Fitting a nanobody to an acidic face of CutA

This site on CutA, a bacterial divalent-cation tolerance protein, posed a problem of charge and shape. Its helices, strands and loops mixed acidic side chains with aromatic rings, prolines and exposed backbone. Covering such a surface strips water from polar groups, so a binder has to offer them new partners.

Target sequence: MSPTASTQEVVTLLTAAPGMEEAKRIARSLVSERLAACANVIPGVLSVYWWEGQVQEEQEAMLVIKTTAAQVNALETRLVELHPYDVPELLSIPVTGGHPPYIAWVSSEVGG

Starting nanobody sequence: DVQLVESGGGLVQPGGSLRLSCAASGRTLIDYAMGWFRQAPGKAREFVVAIKRNGVTYDAVSLEGRFTISRDNAKNTVYLQINSLRPEDTAVYYCASGSPYNRGPVYDESSYKYWGQGTLVTVSS

Co-folded model of the target and the binder:
Amino acid sequence: MSPTASTQEVVTLLTAAPGMEEAKRIARSLVSERLAACANVIPGVLSVYWWEGQVQEEQEAMLVIKTTAAQVNALETRLVELHPYDVPELLSIPVTGGHPPYIAWVSSEVGG
Amino acid sequence: DVQLVESGGGLVQPGGSLRLSCAASGRTLIDYAMGWFRQAPGKAREFVVAIKRNGVTYDAVSLEGRFTISRDNAKNTVYLQINSLRPEDTAVYYCASGSPYNRGPVYDESSYKYWGQGTLVTVSS
Repeated sequence: MSPTASTQEVVTLLTAAPGMEEAKRIARSLVSERLAACANVIPGVLSVYWWEGQVQEEQEAMLVIKTTAAQVNALETRLVELHPYDVPELLSIPVTGGHPPYIAWVSSEVGG
Repeated sequence: DVQLVESGGGLVQPGGSLRLSCAASGRTLIDYAMGWFRQAPGKAREFVVAIKRNGVTYDAVSLEGRFTISRDNAKNTVYLQINSLRPEDTAVYYCASGSPYNRGPVYDESSYKYWGQGTLVTVSS
């Protein structure tokens, strides 16, 4: 039986945190609250961006978060609450395919 | 022209409470992160509490929940409630207002564009 769109549509979210301590805290919270199946934490990210008339560079940690379309709104709300930035980077990317057992695992681990 | 004016500082006994005010003109505070920082004599300015535009608050863990930020949108004013005052809380307290789209953490001074001149709180020993 094919899963429904809400249970089978895996979504990857990207966000950047000021460092590993905050990134790990956010990842741990999202996974433990069953909003995400997995959150990869990538240290040593150099963020280059335009702000107030100048190109700026900041060291950050990136989170790659896997969840489902059904959970993404709740996850986004919670992530903004947990995130120390007033306007955090928060981008969602639909996953168009992948290894079927992994896709199924993501769907099985989120939700409450 | 954005201006922030702190008031409510003064001399207070240990264990007492004090409420500081920060009145703003030139912007509507609900649309920005607001923060309180303090600077004790001879020390670097340090983070106390902040409130994000969505109402979520952050406080310095070392201050053990004794400091509470709140916002009165009708008066365009933020407050700092300080409870269980200790001598080490003696400092100049500063109100700060954030940049519209700054990605920086609310506990960093660099996330704030406008600053008040500060109000002195002295806790007698």

Numbering ran sequentially along each chain, without an antibody scheme. All structures were computed, and all outcomes were estimates of the modelled interface rather than measurements. Each trial was built on and compared with the baseline, the best design so far.

Trial 1 put serine in place of Ala33 in the binder's CDR1, isoleucine in place of Val56 in CDR2 and serine in place of Pro105 in CDR3. The alanine had rested against target Asp86, the valine against Glu81, and the proline against Pro18 and Tyr85. The variant was predicted to bind far more weakly. No reliable pose emerged, so blame could not be assigned.

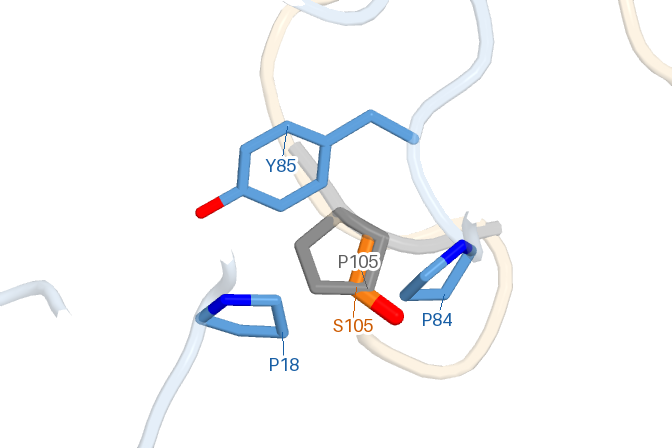
Serine in place of Pro105 beside target Pro18, Pro84 and Tyr85, with the old side chain gray, the new one orange and target residues blue. In every panel, a dashed line is a polar contact in that particular model; some don't hold up in repeat predictions, and the text doesn't count them.

Trial 2 placed arginine in place of Lys52 and asparagine in place of Arg53, both in CDR2. The lysine had hydrogen-bonded to the target backbone at Val80, His83 and Tyr85, while Arg53 had formed a salt bridge with target Asp86. Predicted binding diminished sharply, leaving no trustworthy pose. Arginine's broad tip may have fitted poorly where lysine's compact one sat, and asparagine could not supply a salt bridge.

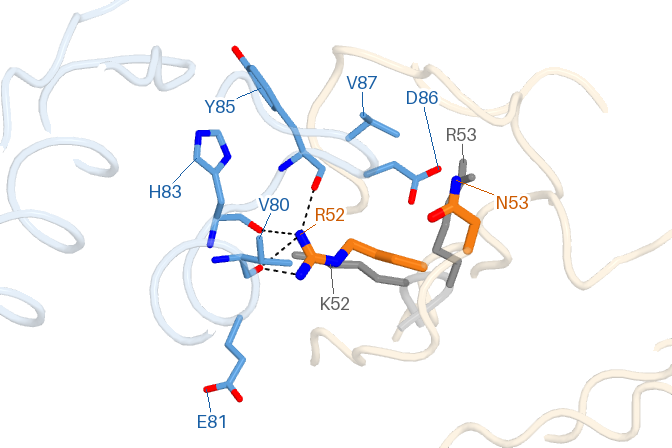
Arginine in place of Lys52 and asparagine in place of Arg53, near target Val80, His83, Tyr85 and Asp86.

Trial 3 used serine in place of Tyr58 in CDR2, with phenylalanine in place of Tyr101 and lysine in place of Tyr107 in CDR3. On the target, Tyr58 had hydrogen-bonded to the Leu82 and His83 backbone, Tyr101 had grazed Val87, and Tyr107 had hydrogen-bonded to Glu22. Tyr58 and Tyr107 also leaned on target Pro84. This design was expected to be a weaker binder. Phe101 reached target Trp51, but Ser58 and Lys107 made no lasting contact, which probably cost more.

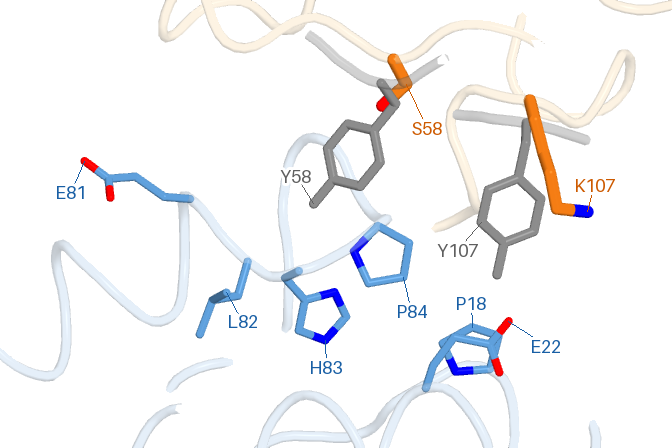
Serine in place of Tyr58 and lysine in place of Tyr107, near target Glu22, Leu82, His83 and Pro84.

Trial 4 combined proline in place of Ala33, histidine in place of Lys52 and methionine in place of Tyr101. The original residues had met, respectively, target Asp86, the backbone around His83 and, faintly, Val87. The design was predicted to bind much worse, and its placement was uncertain. Histidine, shorter and mostly neutral, plausibly could not reproduce lysine's hydrogen bonds.

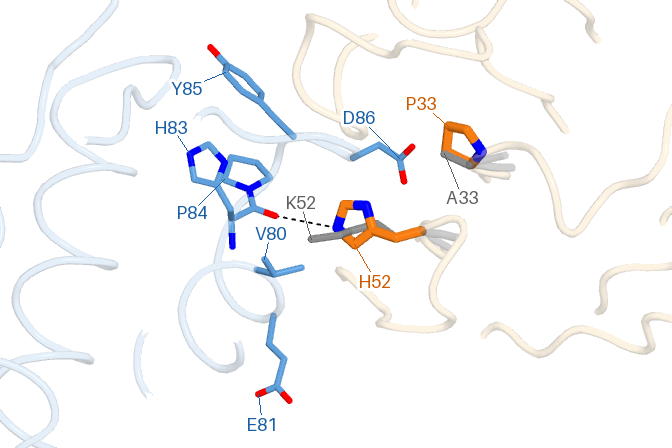
Histidine in place of Lys52 and proline in place of Ala33, near target Val80, His83, Tyr85 and Asp86.

Trial 5 introduced asparagine in place of Ala33, by target Asp86, plus histidine in place of Ser99 and tryptophan in place of Asn102, CDR3 residues that had lain against target Trp51. A far weaker binder was expected. Every swap added bulk, suggesting crowding, but there was no dependable pose to check.

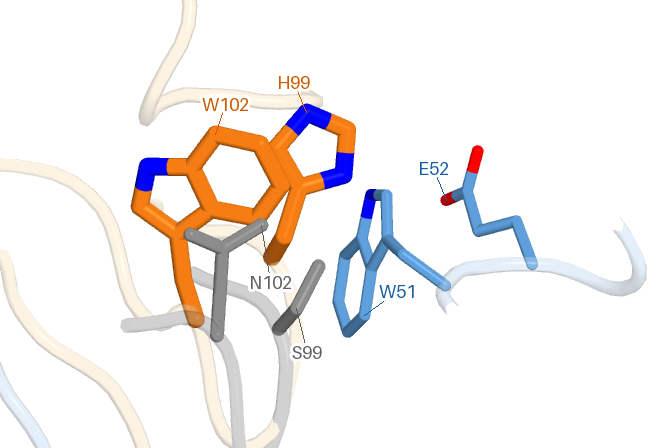
Tryptophan in place of Asn102 and histidine in place of Ser99, near target Trp51 and Glu52.

Trial 6 brought arginine in place of Tyr58, serine in place of Pro100 and threonine in place of Asp108. The tyrosine had bonded to the target backbone, the proline had brushed target Val87, and the aspartate had no stable partner. Together the swaps were predicted to boost binding, and all entered the baseline. Arg58 formed a salt bridge with target Glu22, despite the like charge of nearby Arg25. Ser100 made a backbone hydrogen bond to target Glu52, and binder Asn102 made one to Val87, while Thr108 stayed clear. The new polar contacts probably helped, though no swap was tested alone.

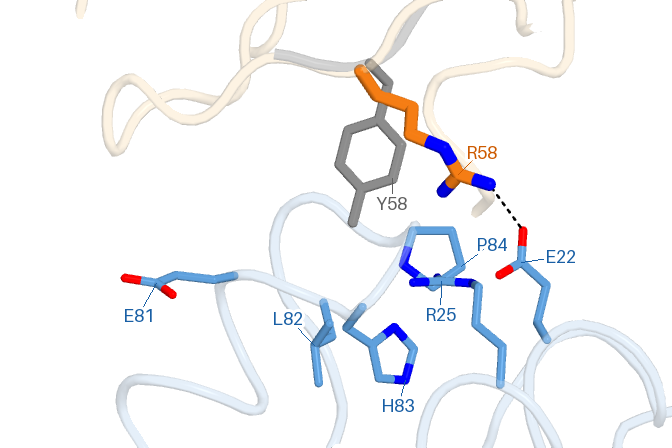
Arginine in place of Tyr58, near target Glu22, Arg25, Leu82, His83 and Pro84.

Trial 7 set phenylalanine in place of Arg53, glycine in place of Ser99 and threonine in place of Pro105. These had engaged target Asp86, the Trp51 and Glu52 pair, and the Pro18 and Tyr85 patch, respectively. The variant was predicted to bind far worse, with no credible pose. Losing a salt bridge while loosening CDR3 was a possible cause.

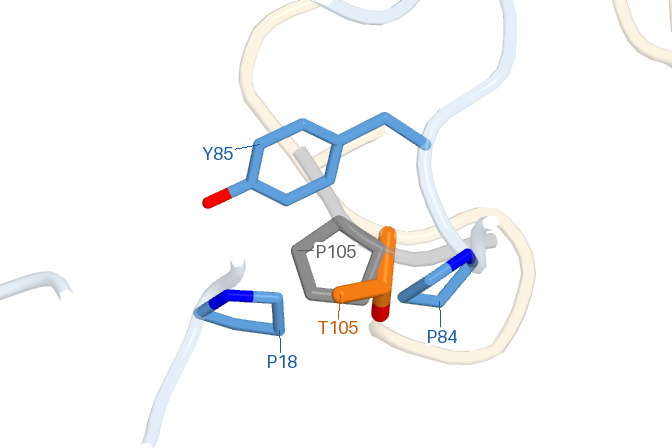
Threonine in place of Pro105, near target Pro18, Pro84 and Tyr85.

Trial 8 tested only tryptophan in place of Tyr107, which had touched target Pro84 and hydrogen-bonded to Glu22. The swap was predicted to diminish binding. Tryptophan touched both residues but lost the hydrogen bond, and binder Val106 slipped off target Asp86. Tyrosine's hydroxyl apparently mattered more than a larger ring.

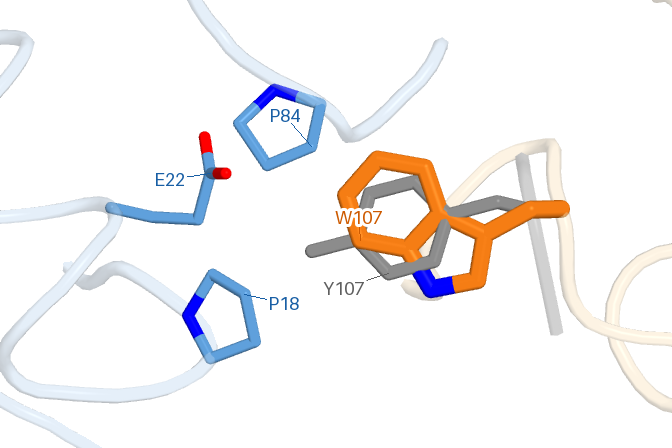
Tryptophan in place of Tyr107, near target Pro18, Glu22 and Pro84.

Trial 9 tried glutamate in place of Gly104, a CDR3 residue that had skimmed target Pro84, Tyr85 and Asp86. This design was predicted to bind more tightly and became the baseline. Glu104 sat near the like charge of target Glu58, so its own contacts did not explain the gain. The loop may have settled differently: binder Tyr101 now packed against target Val87, Asn102 traded Asp86 and Val87 for Trp51, and Arg103 gained a backbone hydrogen bond to Tyr85.

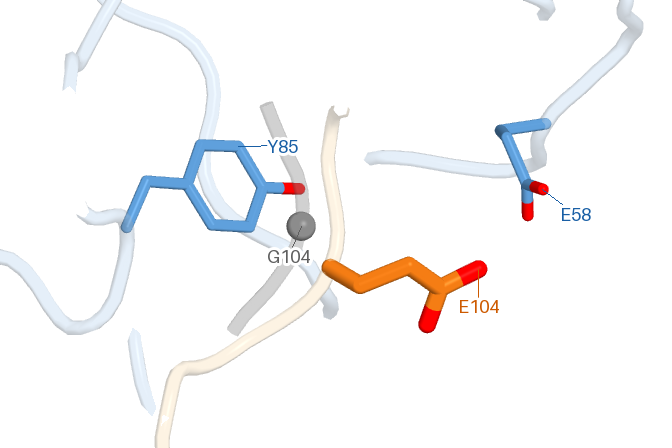
Glutamate in place of Gly104, near target Glu58 and Tyr85.

Trial 10 paired isoleucine in place of Val56, which had touched target Glu81, with aspartate in place of Ser99, which had touched Trp51 and hydrogen-bonded to Glu52. Predicted binding was essentially unchanged, and neither swap was kept. Ile56 also reached target Val80, and Asp99 hydrogen-bonded to Trp51, but repulsion from Glu52 may have offset these gains.

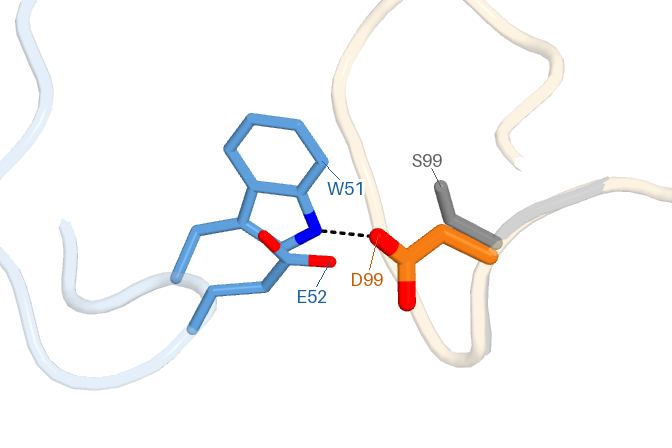
Aspartate in place of Ser99, near target Trp51 and Glu52.

Trial 11 put threonine in place of Ser111, a CDR3 residue with no persistent target contact. The variant was expected to bind about as well, and the baseline stood. Threonine made no steady contact either, probably leaving its extra methyl with nothing to do.

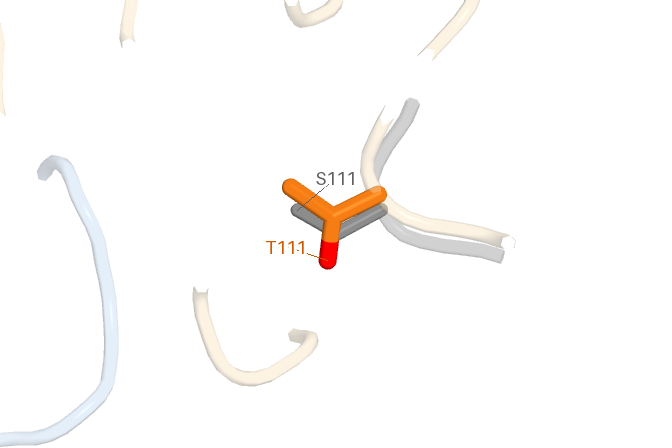
Threonine in place of Ser111, with no target residue close enough to draw.

Trial 12 placed glutamate in place of Lys52, serine in place of Arg58 and glutamate in place of Arg103. Lys52 had bonded to the target backbone, Arg58 had paired with target Glu22, and Arg103 with Glu60 and Glu89. Much weaker binding was predicted, and no convincing pose remained. Removing positive charges and adding negative ones probably turned attraction into repulsion.

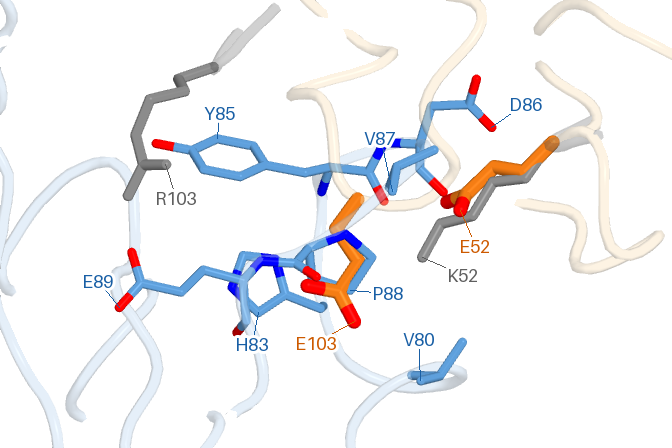
Glutamate in place of both Arg103 and Lys52, overlaid on the baseline pose near target His83, Tyr85, Asp86 and Glu89.

Trial 13 used glycine in place of Pro105, which had nestled against target Pro18 and Tyr85, and asparagine in place of Lys113, a CDR3 residue salt-bridged to target Glu52. This was expected to be a much weaker binder. Gly105 only grazed target Pro84 and Tyr85, and Asn113 hardly reached Glu52. Lost ring packing, a floppier loop and the missing charge could each have contributed.

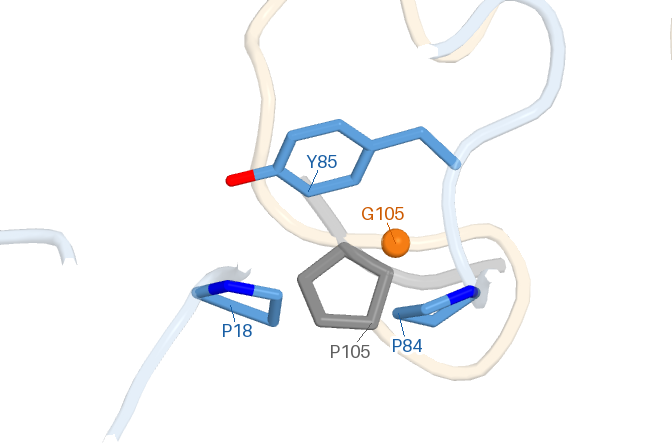
Glycine in place of Pro105, near target Pro18, Pro84 and Tyr85.

Trial 14 introduced proline in place of Arg103 and leucine in place of Tyr107. Besides its salt bridges, the arginine had packed and hydrogen-bonded with target Tyr49 and Tyr85, while Tyr107 had held Glu22 and Pro84. The pair was predicted to diminish binding greatly. The pose was unresolved, but neither replacement could offer those polar side-chain contacts.

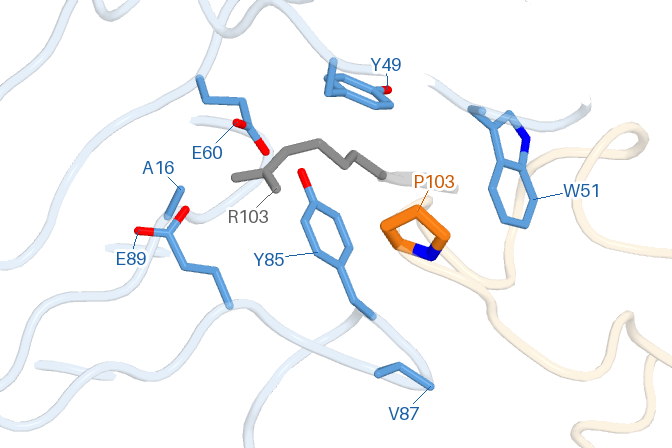
Proline in place of Arg103, near target Tyr49, Glu60, Tyr85 and Glu89.

Trial 15 set asparagine in place of Val56, against target Glu81, and lysine in place of Asn102, against target Trp51. The result was expected to be a stronger binder, and both swaps joined the baseline. Each new residue kept its predecessor's partner. Binder Ser100 gained a backbone hydrogen bond to target Trp51, while Tyr101 and Arg103 each lost a backbone bond. These contacts left the gain unexplained, although added positive charge may have suited the acidic surroundings.

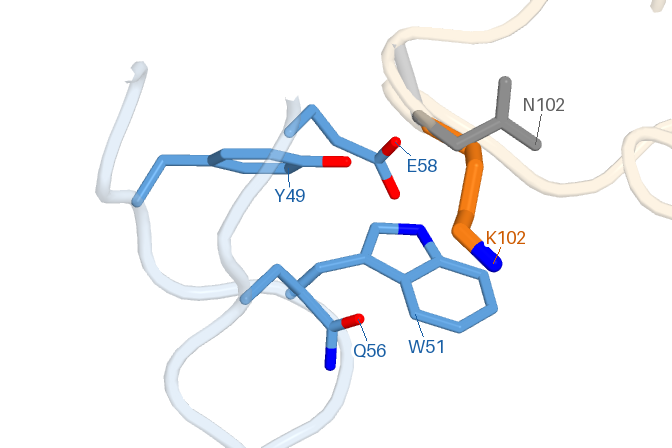
Lysine in place of Asn102, near target Tyr49, Trp51, Gln56 and Glu58.

Trial 16 combined aspartate in place of Asn56, valine in place of Lys102 and methionine in place of Val106. The first two had touched target Glu81 and Trp51, while Val106 had touched Asp86 and shared a backbone hydrogen bond with Pro84. The design was predicted to bind more weakly and was set aside. Val102 kept its partner and Met106 added target Tyr85, but Asp56 scarcely reached Glu81, and binder Ala33 and Ser100 lost backbone hydrogen bonds. The shift toward negative charge was one plausible cause.

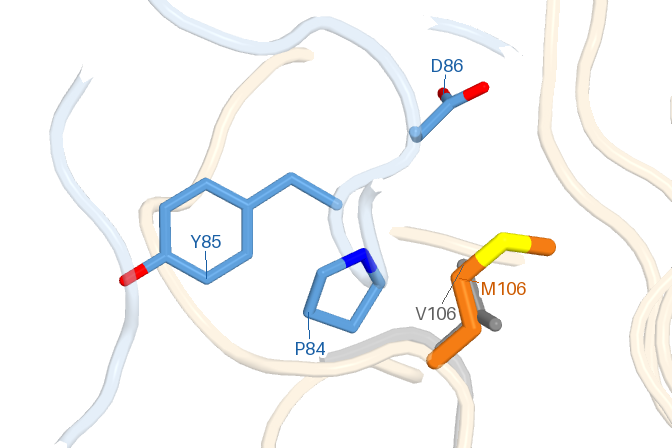
Methionine in place of Val106, near target Pro84, Tyr85 and Asp86.

The best design came from trial 15 and carried Asn56, Arg58, Ser100, Lys102, Glu104 and Thr108. It had a confidently modelled interface and was predicted to bind far better than the starting nanobody.

Final sequence: DVQLVESGGGLVQPGGSLRLSCAASGRTLIDYAMGWFRQAPGKAREFVVAIKRNGNTRDAVSLEGRFTISRDNAKNTVYLQINSLRPEDTAVYYCASGSSYKREPVYTESSYKYWGQGTLVTVSS

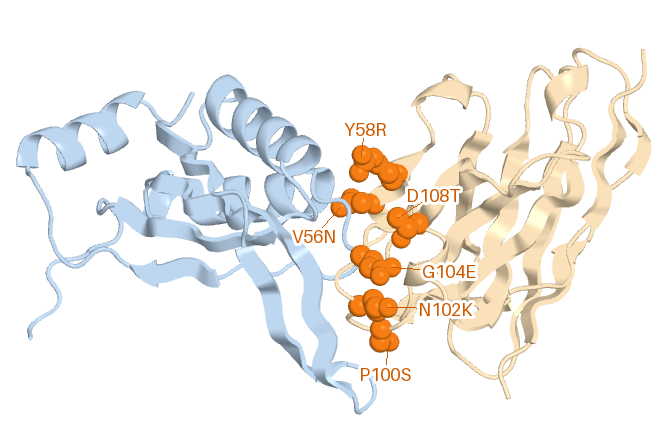
The final complex, with the target pale blue, the binder pale orange and side chains differing from the start as orange spheres.

The predictions favored positive side chains placed against the target's acids: binder Arg53 at Asp86, Arg58 at Glu22, Arg103 at Glu60 and Glu89, and Lys113 at Glu52. The target's stretch from Val80 to Val87 formed the core of the site, meeting binder Lys52 and the Val106 backbone through hydrogen bonds, with small Ala33 beside Asp86. The models also favored the binder's Pro105 ring against target Pro18 and Tyr85, its Tyr107 hydroxyl at Glu22, and Ser99, Ser100 and Lys102 around Trp51. Most of these preferences were inferred from combined swaps, with only tyrosine at 107 and glutamate at 104 supported by single ones.

The predictions argued against removing or reversing those positive charges, replacing Lys52 or Pro105, and enlarging Ala33. They did not rule out acidic residues everywhere, since binder Glu104 improved predicted binding even beside a target glutamate.